# Mutating a minibinder against a DUF1566 domain

The target is a DUF1566 domain-containing protein from Betaproteobacteria.

Target sequence: MPPITLDAIKAEHSRIGEMIAAFEAQASKPEAIHFPEALIEINPGEHYAGLIVGKDGEPSYHLILLPGQADDITWDKAKDWAKEAGGELPTRREQALLYANLKEQFEERWYWSGEINASAAEYAWSQTFYDGYQSYGHRSSKLRARAVRRLEIQ

Starting binder sequence: MKKKFKEAGPAQGFEIDEHGNHLRLSANLKDEDGDHYQVAIAQKGDKVYVEINTSAEDADDEDDDEDALEAAAELIEEALDR

Predicted complex (target, then binder):
């Protein structure tokens, strides 16, 4: 084996020190979520509901409540109605945000979400805007509906 | 005549706080004609919320609504294990 020199020991110690510093800098680096500045156009009768943070690699987006309401409507017709209004039925997460930020835009009644109950496909999720409670009813039941649109954050 | 209902779909529950100040029931029922009813009752303090939504074309039948409410109340009593 070649003889060990003090200079070799110092070089290795310095290299290890650099590796430690790099590791500590990586470990101490704050995580950040970037939301670019945006001008969001709100058309007449629309209301801004807020930000939906994407999950599982999905993009984040702005949620906007569209004008208009359907009354006494089944779930399947509500989906079609929402598309004709230029949007979609809200998800349960979106309904929670709508309750938190825009509940005054709703009556204290049940409104369809766009989500099927995964365990019983004849049933769809809905939310009462009396208190934000979420449950499901048979898709043939007649509830209310409102529509949302989504503006993806690029 | 009292319209008959039975529980339908996935089970739903009720909530009551330990002091009896809050009550919530959501029930899915099916009547003898095959129509679906969603019965929601919530009480918080002095406020009572009642909503019945149905597939039936004659949704304004007060006797059918009263029968659906009574059937939902019976489910609460059974769940409380009196």
């Amino acid at each position: 084996m070649p003889p060990i020199t003090l200079d070799a020991i110092k070089a290795e110690h310095s290299r290890i020190g650099e590796m430690i510093a790099a590791f500590e800098a990586q470990a101490s680096k704050p995580e950040a979520i970037h939301f670019p500045e945006a001008l969001i156009e709100i058309n007449p009768g629309e209301h801004y509901a807020g930000l939906i943070v994407g999950k599982d690699g999905e993009p984040s987006y702005h949620l906007i409540l569209l004008p208009g309401q359907a009354d006494d409507i089944t779930w399947d017709k509500a989906k079609d109605w929402a598309k004709e209004a230029g949007g979609e039925l809200p998800t349960r997460r979106e309904q929670a945000l709508l309750y938190a930020n825009l509940k005054e835009q709703f009556e204290e009644r049940w409104y369809w979400s766009g989500e099927i109950n995964a365990s019983a496909a004849e049933y769809a999720w809905s939310q009462t805007f009396y208190d934000g409670y979420q449950s499901y009813g048979h898709r043939s039941s007649k509830l209310r509906a409102r529509a949302v649109r989504r503006l993806e954050i690029q | 005549m009292k319209k008959k209902f039975k529980e339908a779909g996935p089970a739903q529950g009720f909530e009551i706080d330990e002091h009896g100040n809050h009550l919530r029931l959501s029930a899915n029922l099916k009547d003898e004609d095959g129509d679906h009813y969603q019965v929601a009752i919530a009480q918080k303090g002095d406020k009572v919320y009642v909503e019945i939504n149905t597939s039936a074309e004659d949704a304004d039948d007060e006797d059918d609504d009263e029968d659906a409410l009574e059937a939902a109340a019976e489910l609460i009593e059974e769940a409380l294990d009196r």

Every structure and outcome here comes from computational prediction, not from an assay.

## Design 1

Here two binder mutations are examined: histidine 36 to phenylalanine and glutamine 38 to methionine. His36 hydrogen-bonds to target His138, while Gln38, on the same strand, only grazes the surface around target Trp110. Predicted binding is enhanced, and this design becomes the parent sequence.

Phe36 rests against His138 without the hydrogen bond, and Met38 reaches target Trp110 and Tyr136. Better nonpolar coverage of these rings may explain the gain.

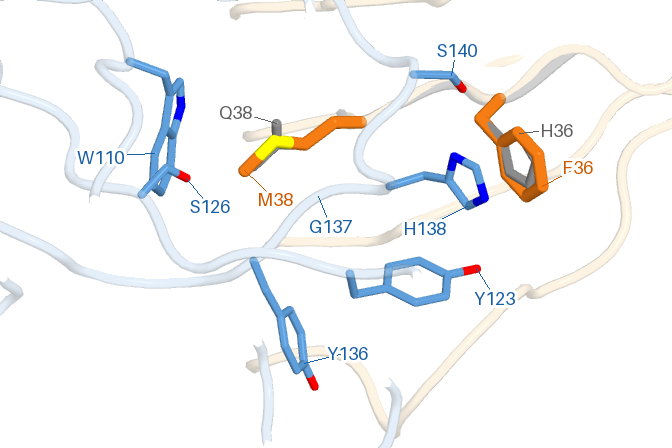
Histidine 36 to phenylalanine and glutamine 38 to methionine near Trp110, Tyr136 and His138, with old side chains gray, new ones orange and target residues blue. The close-ups each come from a single predicted structure, whose polar contacts are dashed; only those that persist from model to model count as bonds in the text.

## Design 2

Arginine 24 to leucine and phenylalanine 36 to asparagine replace, respectively, a salt-bridge partner of target Asp131 and the ring beside target His138. The pair greatly weakens predicted binding.

Leu24 keeps a contact with target Tyr133, and Asn36 hydrogen-bonds to target His138 and Ser140. These bonds apparently cannot make up for the missing charge and ring.

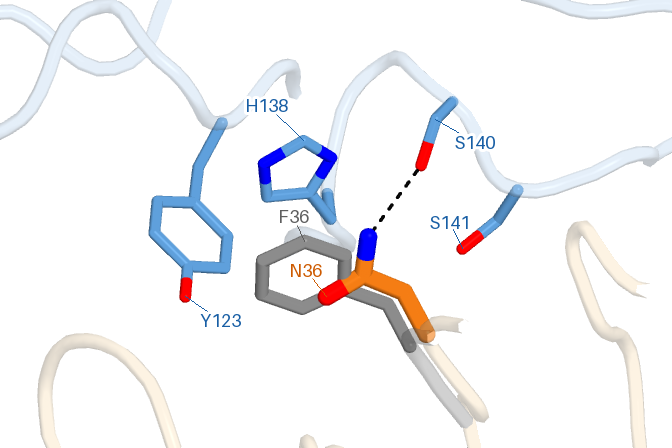
Phenylalanine 36 to asparagine beside target His138 and Ser140.

## Design 3

Binder Ala8 brushes target Tyr123, and Phe36 lies against target His138. If alanine 8 to leucine and phenylalanine 36 to leucine are applied, binding is expected to go down sharply.

The binder can no longer be placed reliably on the target, so there are no contacts to explain why.

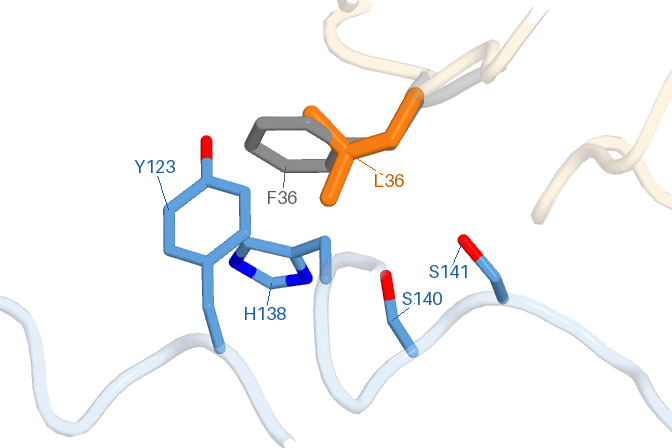
Phenylalanine 36 to leucine, overlaid on the parent's pose near target His138.

## Design 4

Binder Ala40 touches target Trp110, while Tyr49 hydrogen-bonds to target Trp110 and Thr128 and leans on Tyr130. Here alanine 40 to serine with tyrosine 49 to histidine raises predicted binding, and both are carried forward.

Ser40 takes over the hydrogen bond to Trp110. His49 stays against Tyr130 and bonds to the backbone of target Glu108. The pair may work by keeping the tryptophan's ring nitrogen satisfied while adding a new anchor.

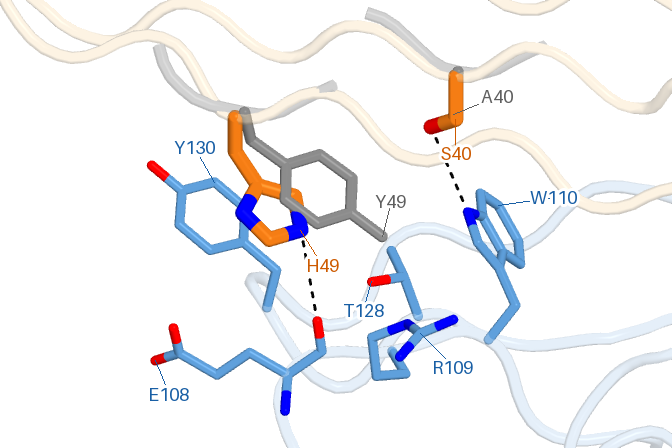
Alanine 40 to serine and tyrosine 49 to histidine near target Glu108, Trp110 and Tyr130.

## Design 5

The backbone of binder Gly9 hydrogen-bonds to target Tyr123, and Ser26 skims target Tyr133 and Ser135. Swap in glycine 9 to leucine and serine 26 to valine, and the design is predicted to bind much like the parent sequence, which is retained.

Val26 fits against target Trp110, Tyr133 and Ser135. Leu9 meets target Tyr123 and Tyr136, but binder Pro10 loses its contacts, so gains and losses may cancel.

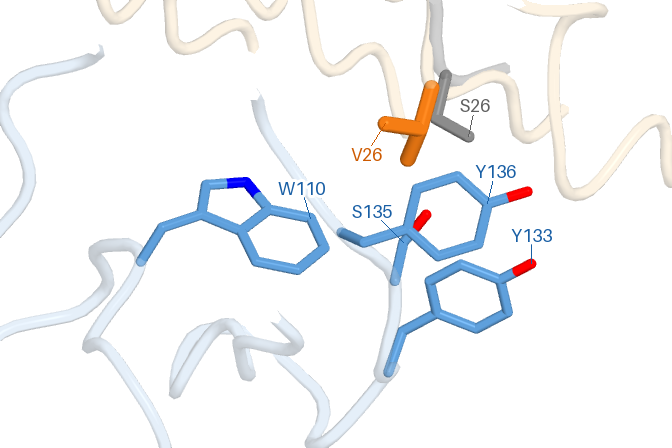
Serine 26 to valine near target Trp110, Tyr133 and Ser135.

## Design 6

Glutamate 15 to methionine changes a strand residue scarcely reaching target Tyr133, and serine 55 to leucine changes a loop residue touching target Ser140. This form is predicted to perform far worse than the parent sequence.

Met15 settles on Tyr133, but Leu55 leaves Ser140, and binder Gly9 and Pro10 lose their hold on target Tyr123. The added bulk may shift how the binder sits.

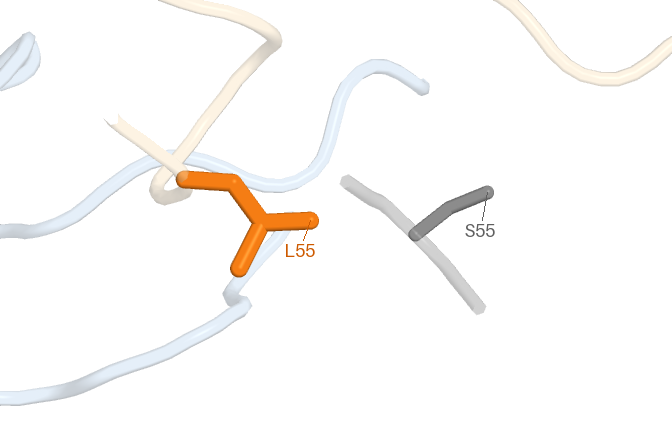
Serine 55 to leucine, with the parent overlaid on the new pose.

## Design 7

Here glycine 9 to histidine and asparagine 53 to glutamate are examined. Gly9 bonds through its backbone to target Tyr123, and Asn53 lies against target Leu143. Predicted binding is diminished.

His9 contacts target Tyr123 and Tyr136, and Glu53 extends to target Trp110. As in design 5, a side chain at position 9 seems to displace binder Pro10, so a new contact need not be a net gain.

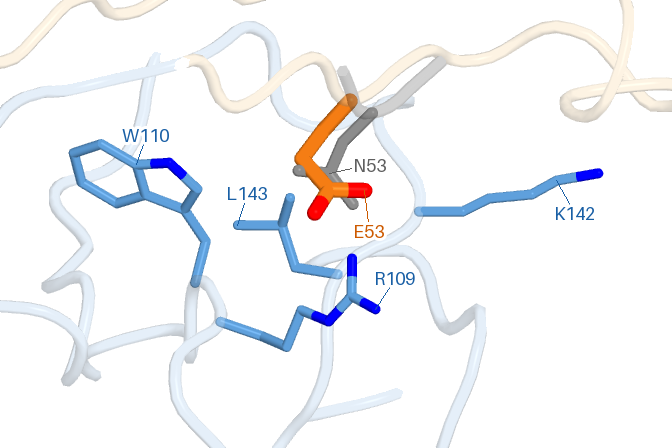
Asparagine 53 to glutamate near target Trp110 and Leu143.

## Design 8

Alanine 8 to methionine, at the edge of target Tyr123, comes with phenylalanine 36 to tyrosine, against target His138. Together they weaken modelled binding.

Met8 still only brushes Tyr123, and Tyr36 keeps the ring contact. The contacts do not explain the loss.

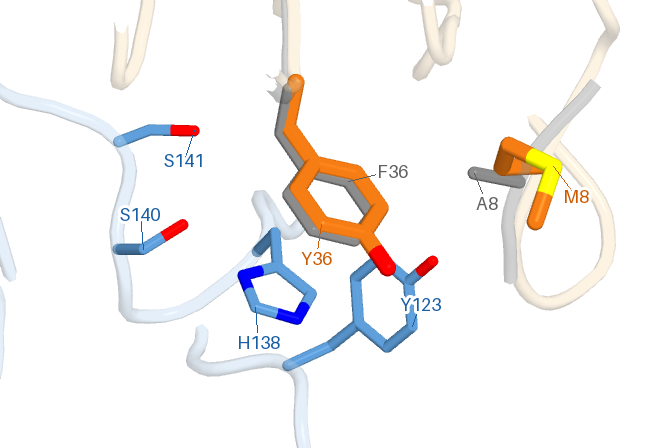
Alanine 8 to methionine and phenylalanine 36 to tyrosine near target Tyr123 and His138.

## Design 9

Binder His49 contacts target Glu108 and Tyr130, whereas Ala73, in the helix, has no lasting target contact. If histidine 49 to tyrosine and alanine 73 to isoleucine are applied, binding is expected to stay about flat. Neither is kept.

Tyr49 touches Tyr130 without bonding to Glu108, and Ile73 stays off the interface. This hints that Ser40 matters more than His49 in design 4, though neither is tested alone.

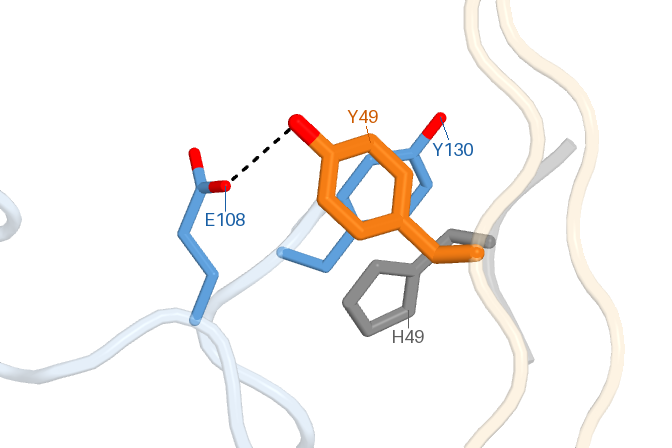
Histidine 49 to tyrosine beside target Glu108 and Tyr130.

## Design 10

Binder Glu15 grazes target Tyr133, while Asn28 touches target Tyr123 and hydrogen-bonds to the Tyr136 backbone. Here glutamate 15 to serine with asparagine 28 to histidine lowers predicted binding.

Ser15 makes no stable contact, and His28 keeps the backbone bond but leaves Tyr123. Binder Ser40 also loses its bond to target Trp110, and Glu51 its salt bridge to target Arg109, suggesting a disturbance across the sheet.

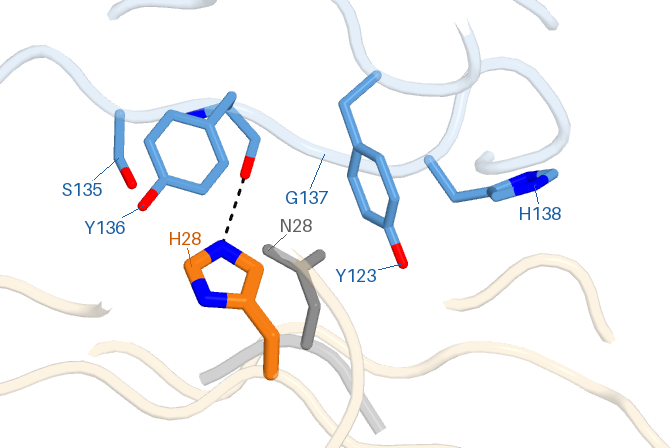
Asparagine 28 to histidine near target Tyr123 and Tyr136.

## Design 11

Binder Arg24 pairs with target Asp131 and lies along Tyr133, while Phe36 covers target His138. Swap in arginine 24 to valine and phenylalanine 36 to glycine, and the design ends up a much weaker predicted binder.

No dependable arrangement of the complex emerges. Removing both anchors is a plausible cause, and flexible glycine may also destabilize the strand.

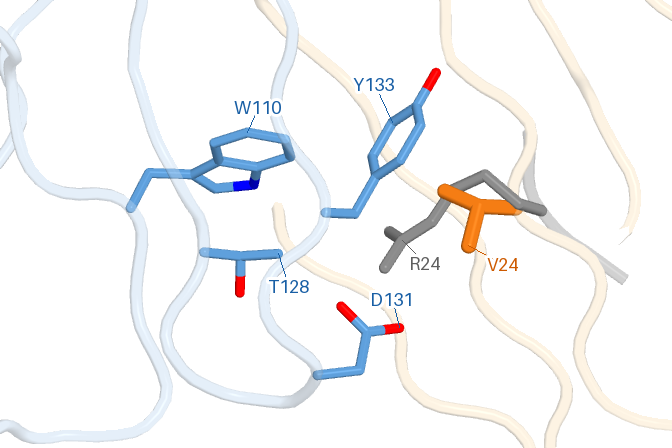
Arginine 24 to valine near target Asp131 and Tyr133.

## Design 12

Phenylalanine 36 to histidine and methionine 38 to glutamine reverse design 1, replacing side chains that touch target His138 and Trp110. This form is predicted to perform on a par with the parent sequence, so Phe36 and Met38 stay.

His36 hydrogen-bonds to His138 again, and Gln38 bonds to the backbone of target Tyr136. With Ser40 and His49 present, the polar pair seems adequate: a mutation's value can depend on its neighbours.

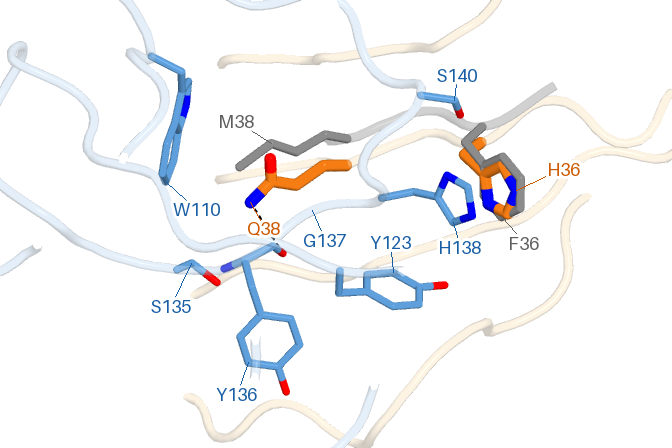
Phenylalanine 36 to histidine and methionine 38 to glutamine near target Trp110, Tyr136 and His138.

## Design 13

Here serine 26 to valine and alanine 42 to valine are examined. Ser26 lightly meets target Tyr133 and Ser135, and Ala42 sits on target Tyr130. Predicted binding is enhanced, and both mutations join the parent sequence.

Val26 nestles against target Trp110, Tyr133 and Ser135, Val42 stays on Tyr130, and binder Lys44 gains a salt bridge to target Asp131. Valine suits strands and probably fills space beside these rings, although neither mutation can be credited alone.

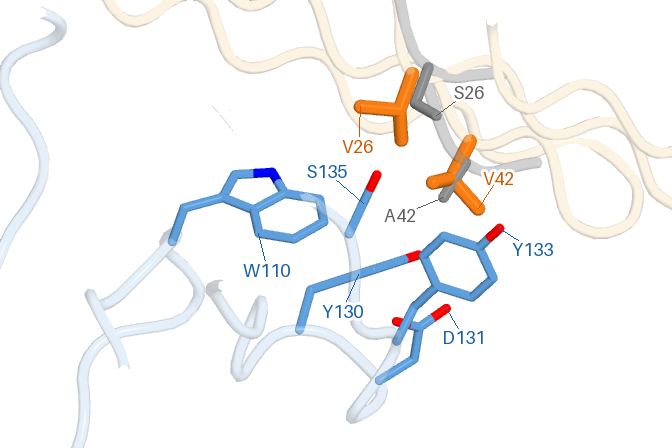
Serine 26 to valine and alanine 42 to valine near target Trp110, Tyr130 and Tyr133.

## Design 14

Binder Pro10 lies against target Ala120, Tyr123 and Tyr136, and Asn53 hydrogen-bonds to the backbone of target Lys142. Proline 10 to tryptophan with asparagine 53 to aspartate weakens computed binding.

Trp10 only skims Tyr136, and Asp53 trades the backbone bond for a salt bridge to target Arg109. Binder Gly9 and Ala11 lose their backbone bonds, suggesting that proline helps shape this loop.

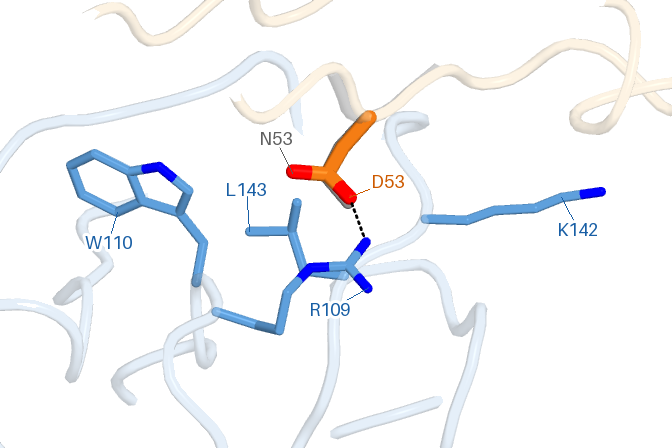
Asparagine 53 to aspartate near target Arg109, Lys142 and Leu143.

## Design 15

Binder Phe36 rests on target His138, and Glu57 just reaches target Lys142. If phenylalanine 36 to leucine and glutamate 57 to threonine are applied, binding is expected to go down.

Both new residues keep similar contacts, but binder Met38 slips off target Tyr136. Leucine may match the flat histidine less well than a ring does.

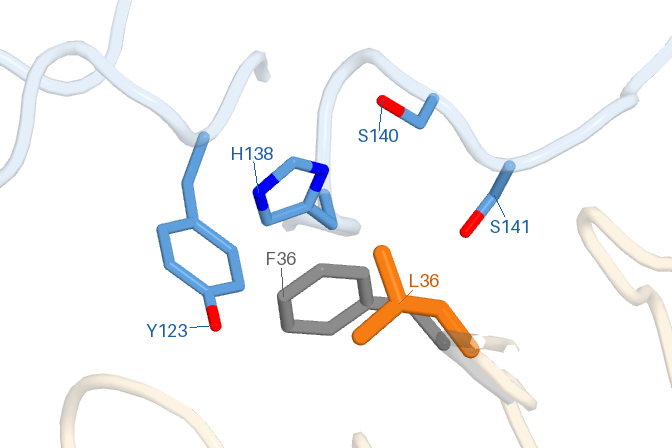
Phenylalanine 36 to leucine beside target His138.

## Design 16

Binder Asn28 contacts target Tyr123 and the Tyr136 backbone, and Val42 touches target Tyr130. Here asparagine 28 to tryptophan with valine 42 to asparagine lowers predicted binding.

Trp28 keeps the backbone bond but, like His28 earlier, leaves Tyr123. Asn42 hydrogen-bonds to target Asp131 while binder Lys44 loses its salt bridge there, possibly a poor exchange.

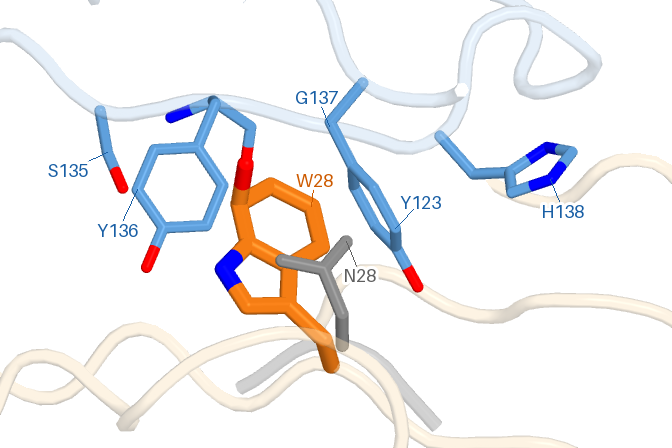
Asparagine 28 to tryptophan near target Tyr123, Tyr136 and Gly137.

## Design 17

Binder Arg24 pairs with target Asp131, and Val26 touches target Trp110, Tyr133 and Ser135. Swap in arginine 24 to proline and valine 26 to glutamate, and the design ends up a far weaker predicted binder.

Pro24 touches Tyr133 without a salt bridge, and Glu26 only hydrogen-bonds to Ser135. Proline probably distorts the strand, while glutamate brings a charge into a largely aromatic patch.

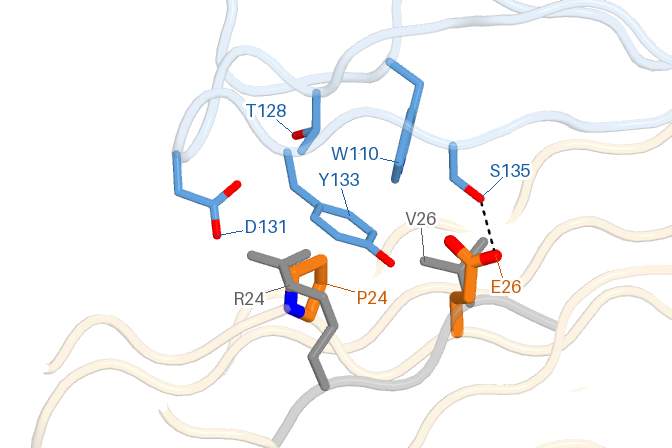
Arginine 24 to proline and valine 26 to glutamate near target Asp131, Tyr133 and Ser135.

## Design 18

Proline 10 to tyrosine changes the contact with target Ala120, Tyr123 and Tyr136, and serine 55 to aspartate changes the one with target Ser140. This form is predicted to perform worse than the parent sequence.

Tyr10 retains only Ala120. Asp55 hydrogen-bonds to Ser140, but binder Thr54 loses its backbone pairing with target Lys142. Either loss could be responsible.

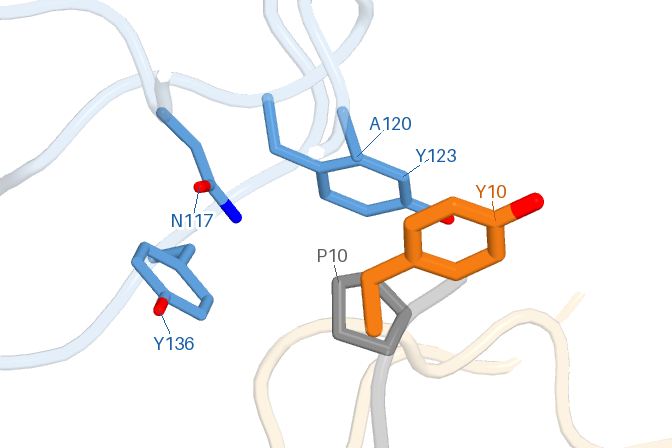
Proline 10 to tyrosine near target Ala120, Tyr123 and Tyr136.

## What this target wants

Design 13 is the best overall, with a confidently modelled interface and far better predicted binding than the start. Its mutations give it Val26, Phe36, Met38, Ser40, Val42 and His49.

Final binder sequence: MKKKFKEAGPAQGFEIDEHGNHLRLVANLKDEDGDFYMVSIVQKGDKVHVEINTSAEDADDEDDDEDALEAAAELIEEALDR

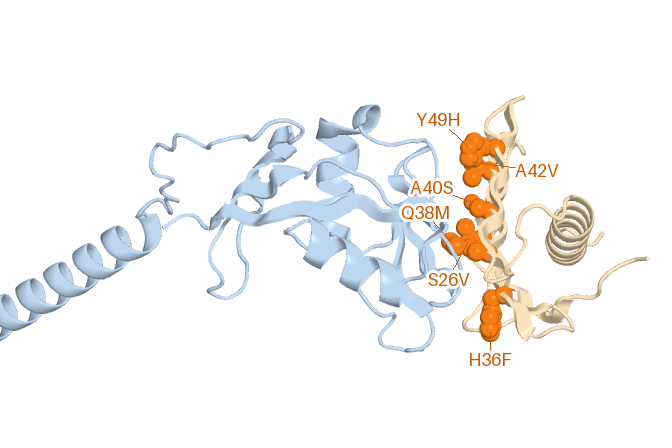
The final complex, with the target pale blue, the binder pale orange and side chains that differ from the start as orange spheres.

The predictions favor a binder sheet that covers target Trp110, Tyr130, Tyr133 and Tyr136 with modest nonpolar side chains, namely valines at 26 and 42 and methionine at 38, plus a serine at 40 to hydrogen-bond to Trp110. Position 36 does best with phenylalanine against target His138, or with histidine when paired with Gln38 and supported by Ser40 and His49. Position 49 appears to accept histidine or tyrosine.

Around this core, they favor complementary charges: binder Arg24 and Lys44 at target Asp131, and binder Glu51 at target Arg109. Binder Asn28, Asn53 and Thr54 hydrogen-bond to the target's backbone, and the compact Gly9–Pro10–Ala11 loop fits against target Tyr123 and Tyr136.

The predictions disfavor replacing Arg24, placing large rings at 10 or 28, enlarging Ser55, putting acidic residues at 26 or 53, and using asparagine, leucine, glycine or tyrosine at 36. Because every design carries two mutations, each preference at a single position remains an inference.